User: A phenylalanine ends the chain of this target, a DUF7878 domain-containing protein, and shares the binding site with a helix rich in acidic residues. How does the starting nanobody meet that surface?

Target: MGSARGDQALKFACRNFGAPDLRRRGLTASSAPVAVLLVDIEADLAISDGSRTLWNEERFPVAELARALSLWLRLPDGERGNFTFDSMTYDVLGAVRITASDEGWQVGSVFAADAPIPPVTWESLLPELVDFIEEVRDRVTALGINPDFIPGF

Starting nanobody: EVQLVESGGGLVQAGGSLRLSCAASGRTSLIILMGWFRQAPGKERTFVARITTKGGYTYYADSVKGRFTISRDNAKNTVYLQMNSLKPEDTAIYYCAALSIEFISEGYGYWGQGTQVTVSS

Co-folded model of the target and the binder:
Amino acid sequence: MGSARGDQALKFACRNFGAPDLRRRGLTASSAPVAVLLVDIEADLAISDGSRTLWNEERFPVAELARALSLWLRLPDGERGNFTFDSMTYDVLGAVRITASDEGWQVGSVFAADAPIPPVTWESLLPELVDFIEEVRDRVTALGINPDFIPGF
Amino acid sequence: EVQLVESGGGLVQAGGSLRLSCAASGRTSLIILMGWFRQAPGKERTFVARITTKGGYTYYADSVKGRFTISRDNAKNTVYLQMNSLKPEDTAIYYCAALSIEFISEGYGYWGQGTQVTVSS
């Protein structure tokens, strides 16, 4: 028998975090416009349940995702709704989706529709989303970039 | 349902150190982020540092980077602020605050009573 629903917490993990194209554009950490930072800051993003990777995408725009999630979480409770990532990098909506259902919150991707992640509780998901946002802000700071374009908590 | 109690404030000479503690009690499972704020006489309260409860990710105000360190003891539901190389400008009432699942869009909903830090020349 697999894990019971609600026993597992999702983890958003970043590997190979960087902004490899900034110097090619002739820009520094202090001179880059936000639109460039949102495109150039990338990592290999993986979502796991602690034992196996459920979804991953290389060279993902993790700063853009973190900013979108931060802004979404700041919406008033009655206005927040579901999350659908609308990225400058992708032609389609929903590279990351977070959707309420009768069984909890489902994190998904249009790129991985055939391997759905089981729903989790908001109480387990929200701390991980906040951790992801703050991790990206920390990693951005480590690159010498002011993280304020990704609102923190 | 969450209570925060600060301790560790006091009088210290410039260049000295203090360690503040903030103990959380009650429904601590609701807390996702804890932080320190300070209010100097006649000024607005300002952000000092924060730490996430799950992954321990930290962030600092520019005025304290390199001098202050925030940390957490998971077993005690306690957050610490180690303050080194103190300056007279650090004189303030220091407040512990918590962001809970309940109030993610509204900001820090739980606050301690504050602890006074005075840095003399």
């Amino acid at each position: 028998m697999g894990s019971a629903r609600g026993d597992q917490a999702l983890k958003f993990a970043c590997r190979n975090f960087g902004a490899p194209d900034l110097r090619r554009r002739g820009l520094t950490a202090s001179s880059a416009p936000v639109a460039v930072l949102l495109v150039d800051i990338e990592a290999d993003l993986a979502i796991s349940d602690g034992s196996r990777t459920l979804w991953n995408e290389e060279r993902f725009p993790v700063a853009e995702l973190a900013r979108a999630l931060s802004l979404w979480l700041r919406l008033p409770d009655g206005e927040r709704g579901n999350f659908t990532f609308d990225s400058m990098t992708y032609d389609v909506l929903g590279a990351v989706r977070i959707t309420a259902s009768d069984e909890g919150w489902q994190v998904g991707s249009v790129f991985a529709a055939d391997a759905p992640i089981p729903p989790v509780t908001w109480e387990s998901l929200l701390p991980e989303l906040v951790d992801f946002i703050e991790e990206v802000r920390d990693r951005v700071t480590a690159l010498g970039i002011n993280p304020d374009f990704i609102p923190g908590f | 349902e969450v209570q925060l109690v600060e301790s560790g404030g006091g009088l210290v000479q410039a260049g000295g150190s203090l360690r503040l503690s903030c103990a959380a009690s009650g429904r601590t499972s609701l807390i996702i982020l804890m932080g320190w704020f300070r209010q100097a006489p006649g000024k607005e309260r300002t952000f000092v540092a924060r730490i996430t409860t799950k992954g321990g990710y930290t962030y600092y105000a520019d005025s304290v980077k390199g001098r202050f360190t925030i940390s957490r003891d998971n077993a005690k539901n306690t957050v610490y602020l180690q303050m080194n190389s103190l300056k007279p400008e650090d004189t303030a009432i220091y407040y512990c605050a918590a962001l809970s699942i309940e109030f993610i869009s509204e900001g820090y909903g739980y606050w301690g009573q504050g602890t006074q830090v005075t840095v003399s020349s």

Expert: The target's terminal F153 is surrounded by binder L33, R50, L99, I104 and Y108, while the binder's CDR2 loop runs along the target's acidic E128, D131, E134 and E135. Numbering is sequential along each chain, with no antibody scheme. All structures and outcomes here are computed, and none is measured.

User: What does T52K+Y57V+I101K do in the first round?

Expert: Predicted affinity falls sharply. Binder T52 and Y57 originally hydrogen-bond to target D131 and E135, and I101 rests against target E123 and L126. The variant cannot be placed reliably, so its contacts are unknown, but adding lysines near an acidic surface is evidently not enough. The starting design remains the incumbent, the best so far and the base for further edits.

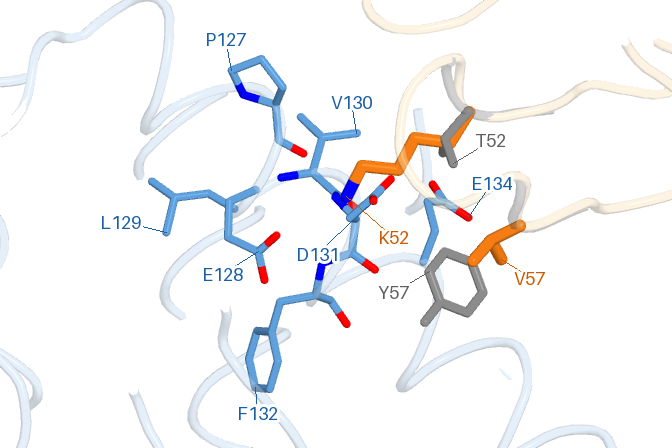
Y57V and T52K near target D131 and E134, with the variant laid onto the earlier pose, old side chains in gray, new ones in orange and target residues in blue. Throughout, dashed lines are the polar contacts of just the one model drawn; the text counts only contacts that most of the models share.

User: What about I32V+T58S+Y59I?

Expert: Computed binding goes down steeply, and no dependable pose emerges. In the incumbent, I32 lies against target L126 and P127, T58 grazes target D138, and Y59 meets target P147. All three side chains shrink, which may loosen the fit.

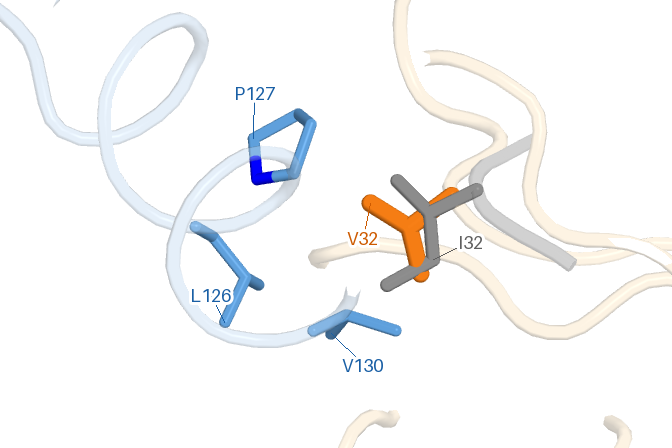
I32V beside target L126, P127 and V130.

User: And S105L alone?

Expert: It is predicted to be strongly deleterious. Serine and leucine both touch target R74 from CDR3. Elsewhere, binder K54 gains a hydrogen bond to the backbone of target L10, but Y108 stops packing against target F153. The larger side chain may nudge the loop out of place.

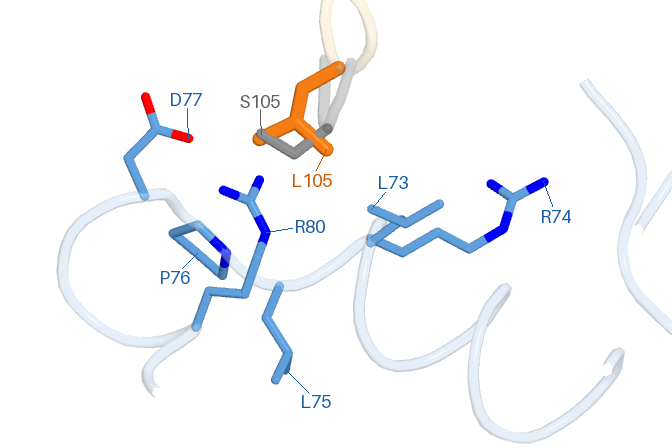
S105L with target L73, R74, L75 and P76.

User: How does Y57H fare?

Expert: The variant is predicted to bind more weakly. Histidine still lies along target D131, E134 and E135, but hydrogen-bonds to D138 instead of E135. Binder Y59 and Y108 also lose their packing against target P147 and F153, suggesting that the smaller ring alters how the binder sits.

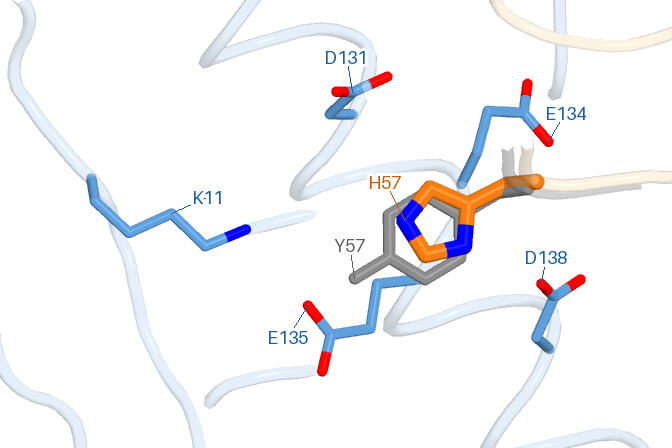
Y57H among target D131, E134, E135 and D138.

User: What happens with I32L+S100A+Y108F?

Expert: Predicted affinity rises, and this becomes the incumbent. Binder L32 keeps the hydrophobic contact with target L126 and P127, and position 100 has no stable contact either way. F108 gives up tyrosine's packing on target F153 and its hydrogen bond to that residue's backbone, while binder Y59 and L99 lose packing too. The contacts do not explain the gain, and no single edit can be credited.

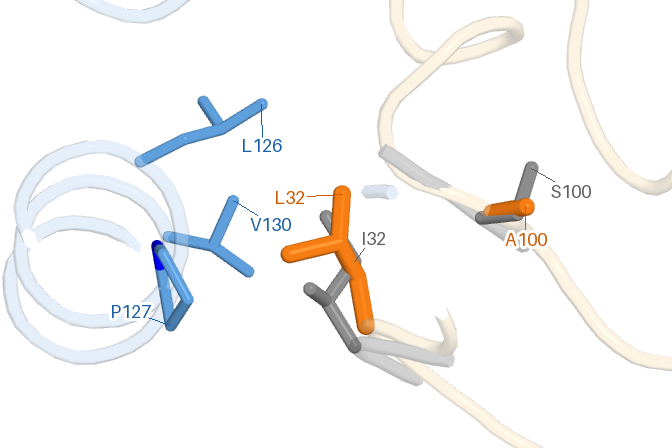
I32L and S100A, with target L126, P127 and V130.

User: On that background, what does K54H+L99Q+S105A do?

Expert: The predicted effect is large and negative. H54 hydrogen-bonds to target D131 but lacks lysine's salt bridge to target E128, a plausible cost of a mostly uncharged side chain. Q99 loses a faint contact with target F153, A105 still meets target R74, and binder T52 no longer packs against target E134.

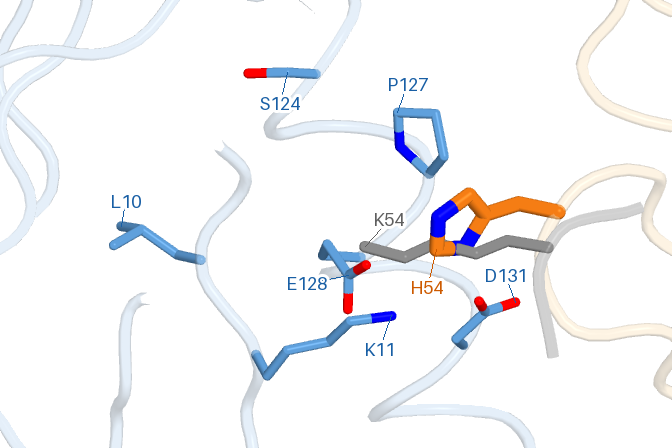
K54H near target P127, E128 and D131.

User: What about L30S?

Expert: This edit is predicted to be beneficial and joins the incumbent. Neither residue makes lasting contact with the target from this CDR1 position. Serine may suit an exposed site or the loop's shape better, but the contacts offer no explanation.

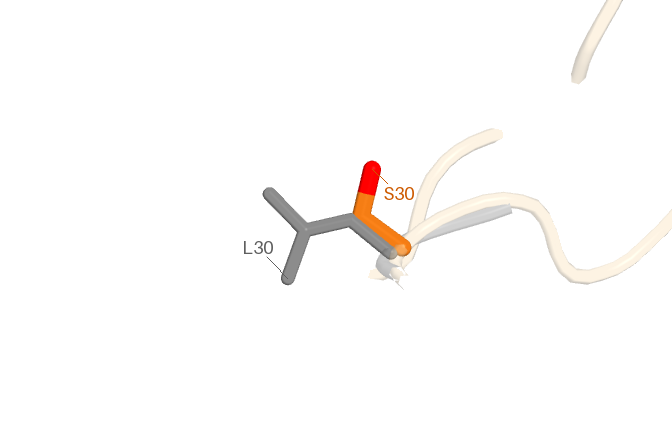
L30S, with no target residue close enough to be drawn.

User: How does L33F+K54Y+G55R compare?

Expert: Computed binding goes down by a wide margin. F33 adds target E134 to leucine's contacts with V130 and F153, while binder R50 loses its packing against target F153, perhaps through crowding. Y54 cannot form the salt bridge to target E128. R55 forms one instead, so restoring that charge pair from next door does not rescue this combination.

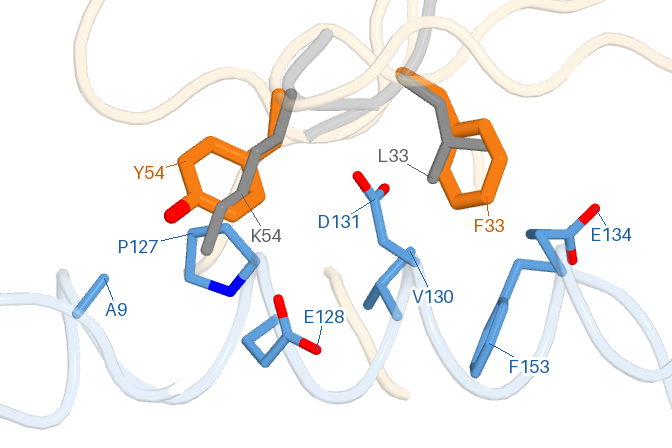
K54Y and L33F with target E128, V130, D131 and F153.

User: And T52D+G55Q+L99I?

Expert: Predicted affinity falls a long way, with no trustworthy placement for the variant. In the incumbent, T52 and the backbone of G55 both hydrogen-bond to target D131, and L99 brushes target F153. Aspartate could repel the acidic helix, and glutamine could strain a turn suited to glycine, but this round cannot separate those possibilities.

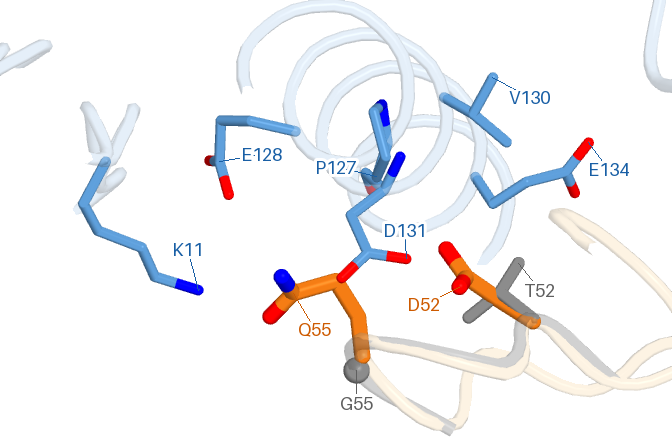
G55Q and T52D near target D131 and E134, with the variant laid onto the earlier pose.

User: What does L32F do by itself?

Expert: The design is predicted to bind far more weakly. The ring keeps leucine's contacts with target L126 and P127 and also reaches V130, but binder T52 loses its packing against target E134. Phenylalanine may be too bulky here, touching more of the helix while disturbing the fit of CDR2.

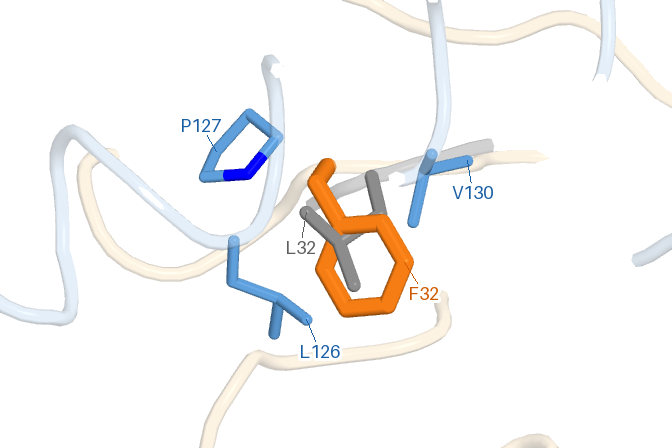
L32F against target L126, P127 and V130.

User: What comes of L33I+R50Y+F103N?

Expert: Computed binding goes up, and all three edits pass into the incumbent. Binder R50 has a salt bridge to target E134 but also sits near the positive target R137. Y50 hydrogen-bonds to and lies against E134, keeps the packing and backbone hydrogen bond with target F153, and plausibly relieves that repulsion.

I33 retains contact with target V130 and F153, and position 103 has no stable contact before or after. Binder Y59 gains a hydrogen bond to target D148, and I104 now reaches target L73. The tyrosine offers an attractive explanation, though its effect is not isolated.

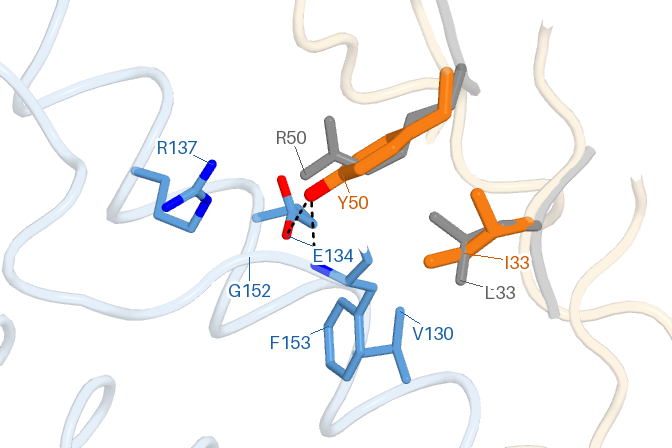
R50Y and L33I with target V130, E134, R137 and F153.

User: How about K54H+I101L+S105I?

Expert: The combination is predicted to be highly deleterious, and its pose is uncertain. It removes the lysine that pairs with target E128, reshapes the side chain against target E123 and L126, and adds bulk beside target R74. The first and third edits echo earlier losses, though any of them could contribute.

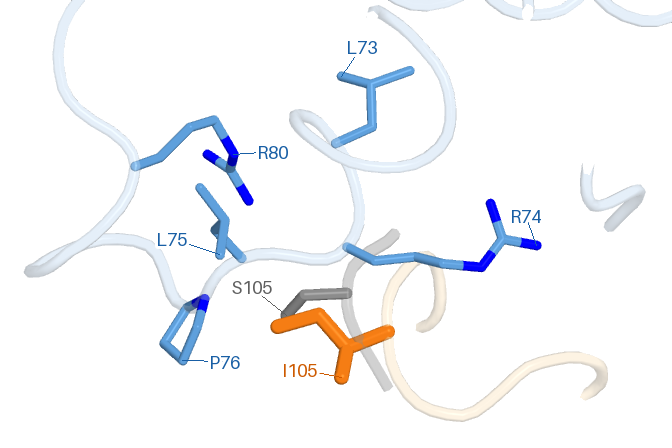
S105I beside target L73, R74 and P76.

User: What is the result of L99Y+S105N+F108I?

Expert: Predicted affinity falls heavily. Y99 and N105 keep their predecessors' contacts with target F153 and R74, while I108 loses a marginal touch on F153. The harm may be indirect, since binder Y50 loses its hydrogen bond to the target F153 backbone and I104 parts from target L73.

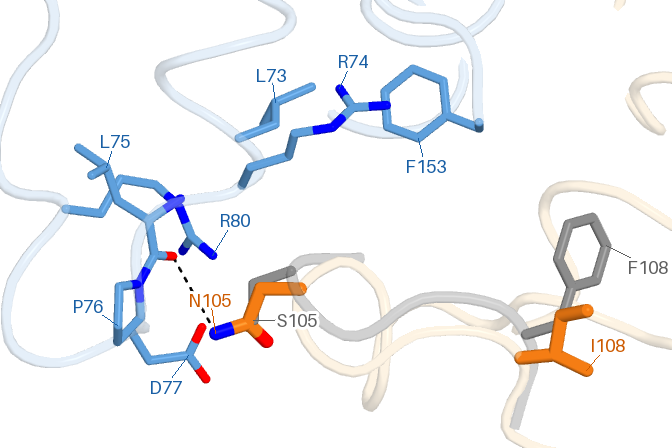
S105N and F108I with target L73, R74 and F153.

User: And L32R+G55K+Y59H?

Expert: The predicted effect is strongly negative, leaving no reliable complex to inspect. Arginine puts a charge where leucine meets the nonpolar target L126 and P127, probably a poor match. The other edits replace the glycine bonded to target D131 and the tyrosine bonded to target D148, so the cost may be shared.

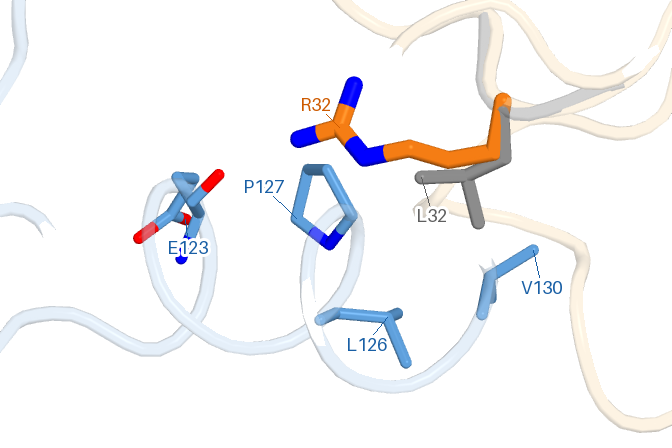
L32R near target L126 and P127, with the variant laid onto the earlier pose.

User: What does Y50L+T58Q+I104K give?

Expert: This variant is predicted to bind much more weakly, and in a different pose. L50 meets target P33 instead of E134 and F153, and Q58 loses a glancing contact with target D138. K104 leaves the target's L73, L126 and F153 to touch V39, form a salt bridge with E42 and make a backbone hydrogen bond to R25. The original hydrophobic patch probably accommodates a charge poorly.

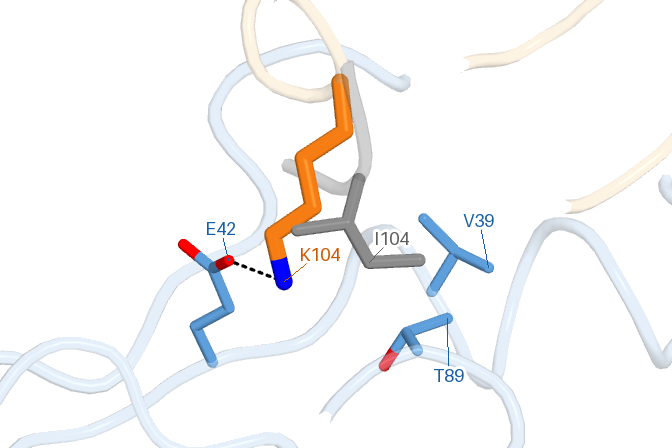
I104K with target V39, E42 and T89, with the old binder laid onto the new pose.

User: What about S29M+Y50L+I104Y?

Expert: Computed binding goes down drastically, and the variant finds no convincing pose. Binder S29 has no stable target contact to lose. Leucine cannot supply the side-chain hydrogen bonds of Y50 to target E134 and F153, and tyrosine may overfill the space where I104 meets target L73, L126 and F153.

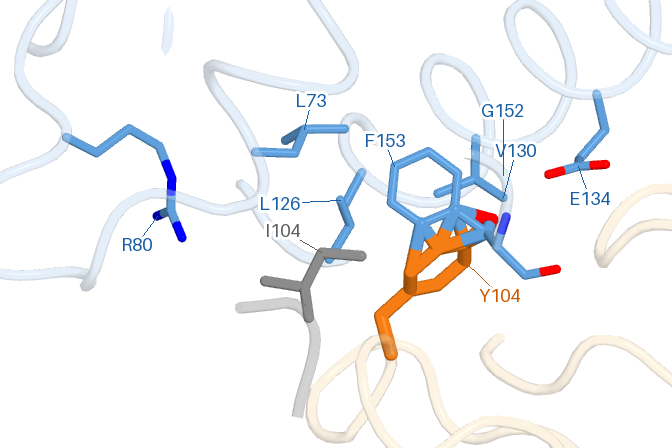
I104Y among target L73, L126, V130 and F153.

User: Which design is best overall?

Expert: The incumbent carrying L30S+I32L+L33I+R50Y+S100A+F103N+Y108F is predicted to bind far more tightly than the start, and its interface is modelled with confidence.

Final nanobody: EVQLVESGGGLVQAGGSLRLSCAASGRTSSILIMGWFRQAPGKERTFVAYITTKGGYTYYADSVKGRFTISRDNAKNTVYLQMNSLKPEDTAIYYCAALAIENISEGFGYWGQGTQVTVSS

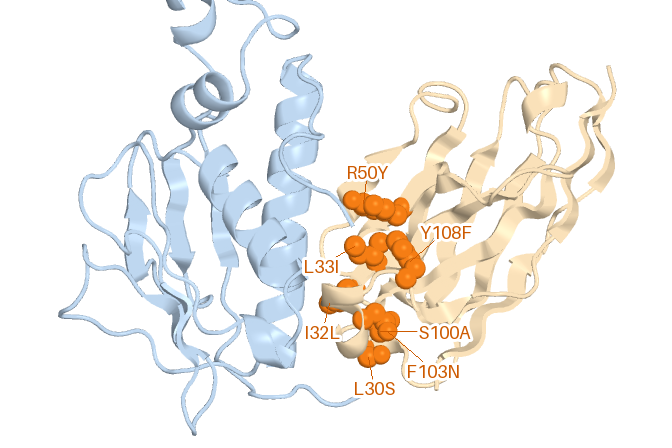
The whole final complex, with the target pale blue, the binder pale orange and side chains that differ from the start as orange spheres.

User: So what does this target want from a binder?

Expert: The predictions favor medium-sized aliphatic side chains over the target's hydrophobic L73, L126, P127, V130 and F153, supplied by binder L32, I33, L99, I101 and I104. Along the acidic helix they favor well-placed polar groups: binder T52 and the G55 backbone at target D131, K54 at target E128, and the Y57 ring lying across the helix. Binder Y50 links target E134 and F153 without placing a positive charge near R137, and Y59 reaches target D148. Many of these preferences rest on combined edits and remain tentative.

Single edits give the clearest warnings: predicted binding suffers with phenylalanine at binder position 32, histidine at 57 or leucine in place of the small S105. Combined edits also argue against charges at binder positions 32, 52, 101 and 104, and against replacing K54 or G55.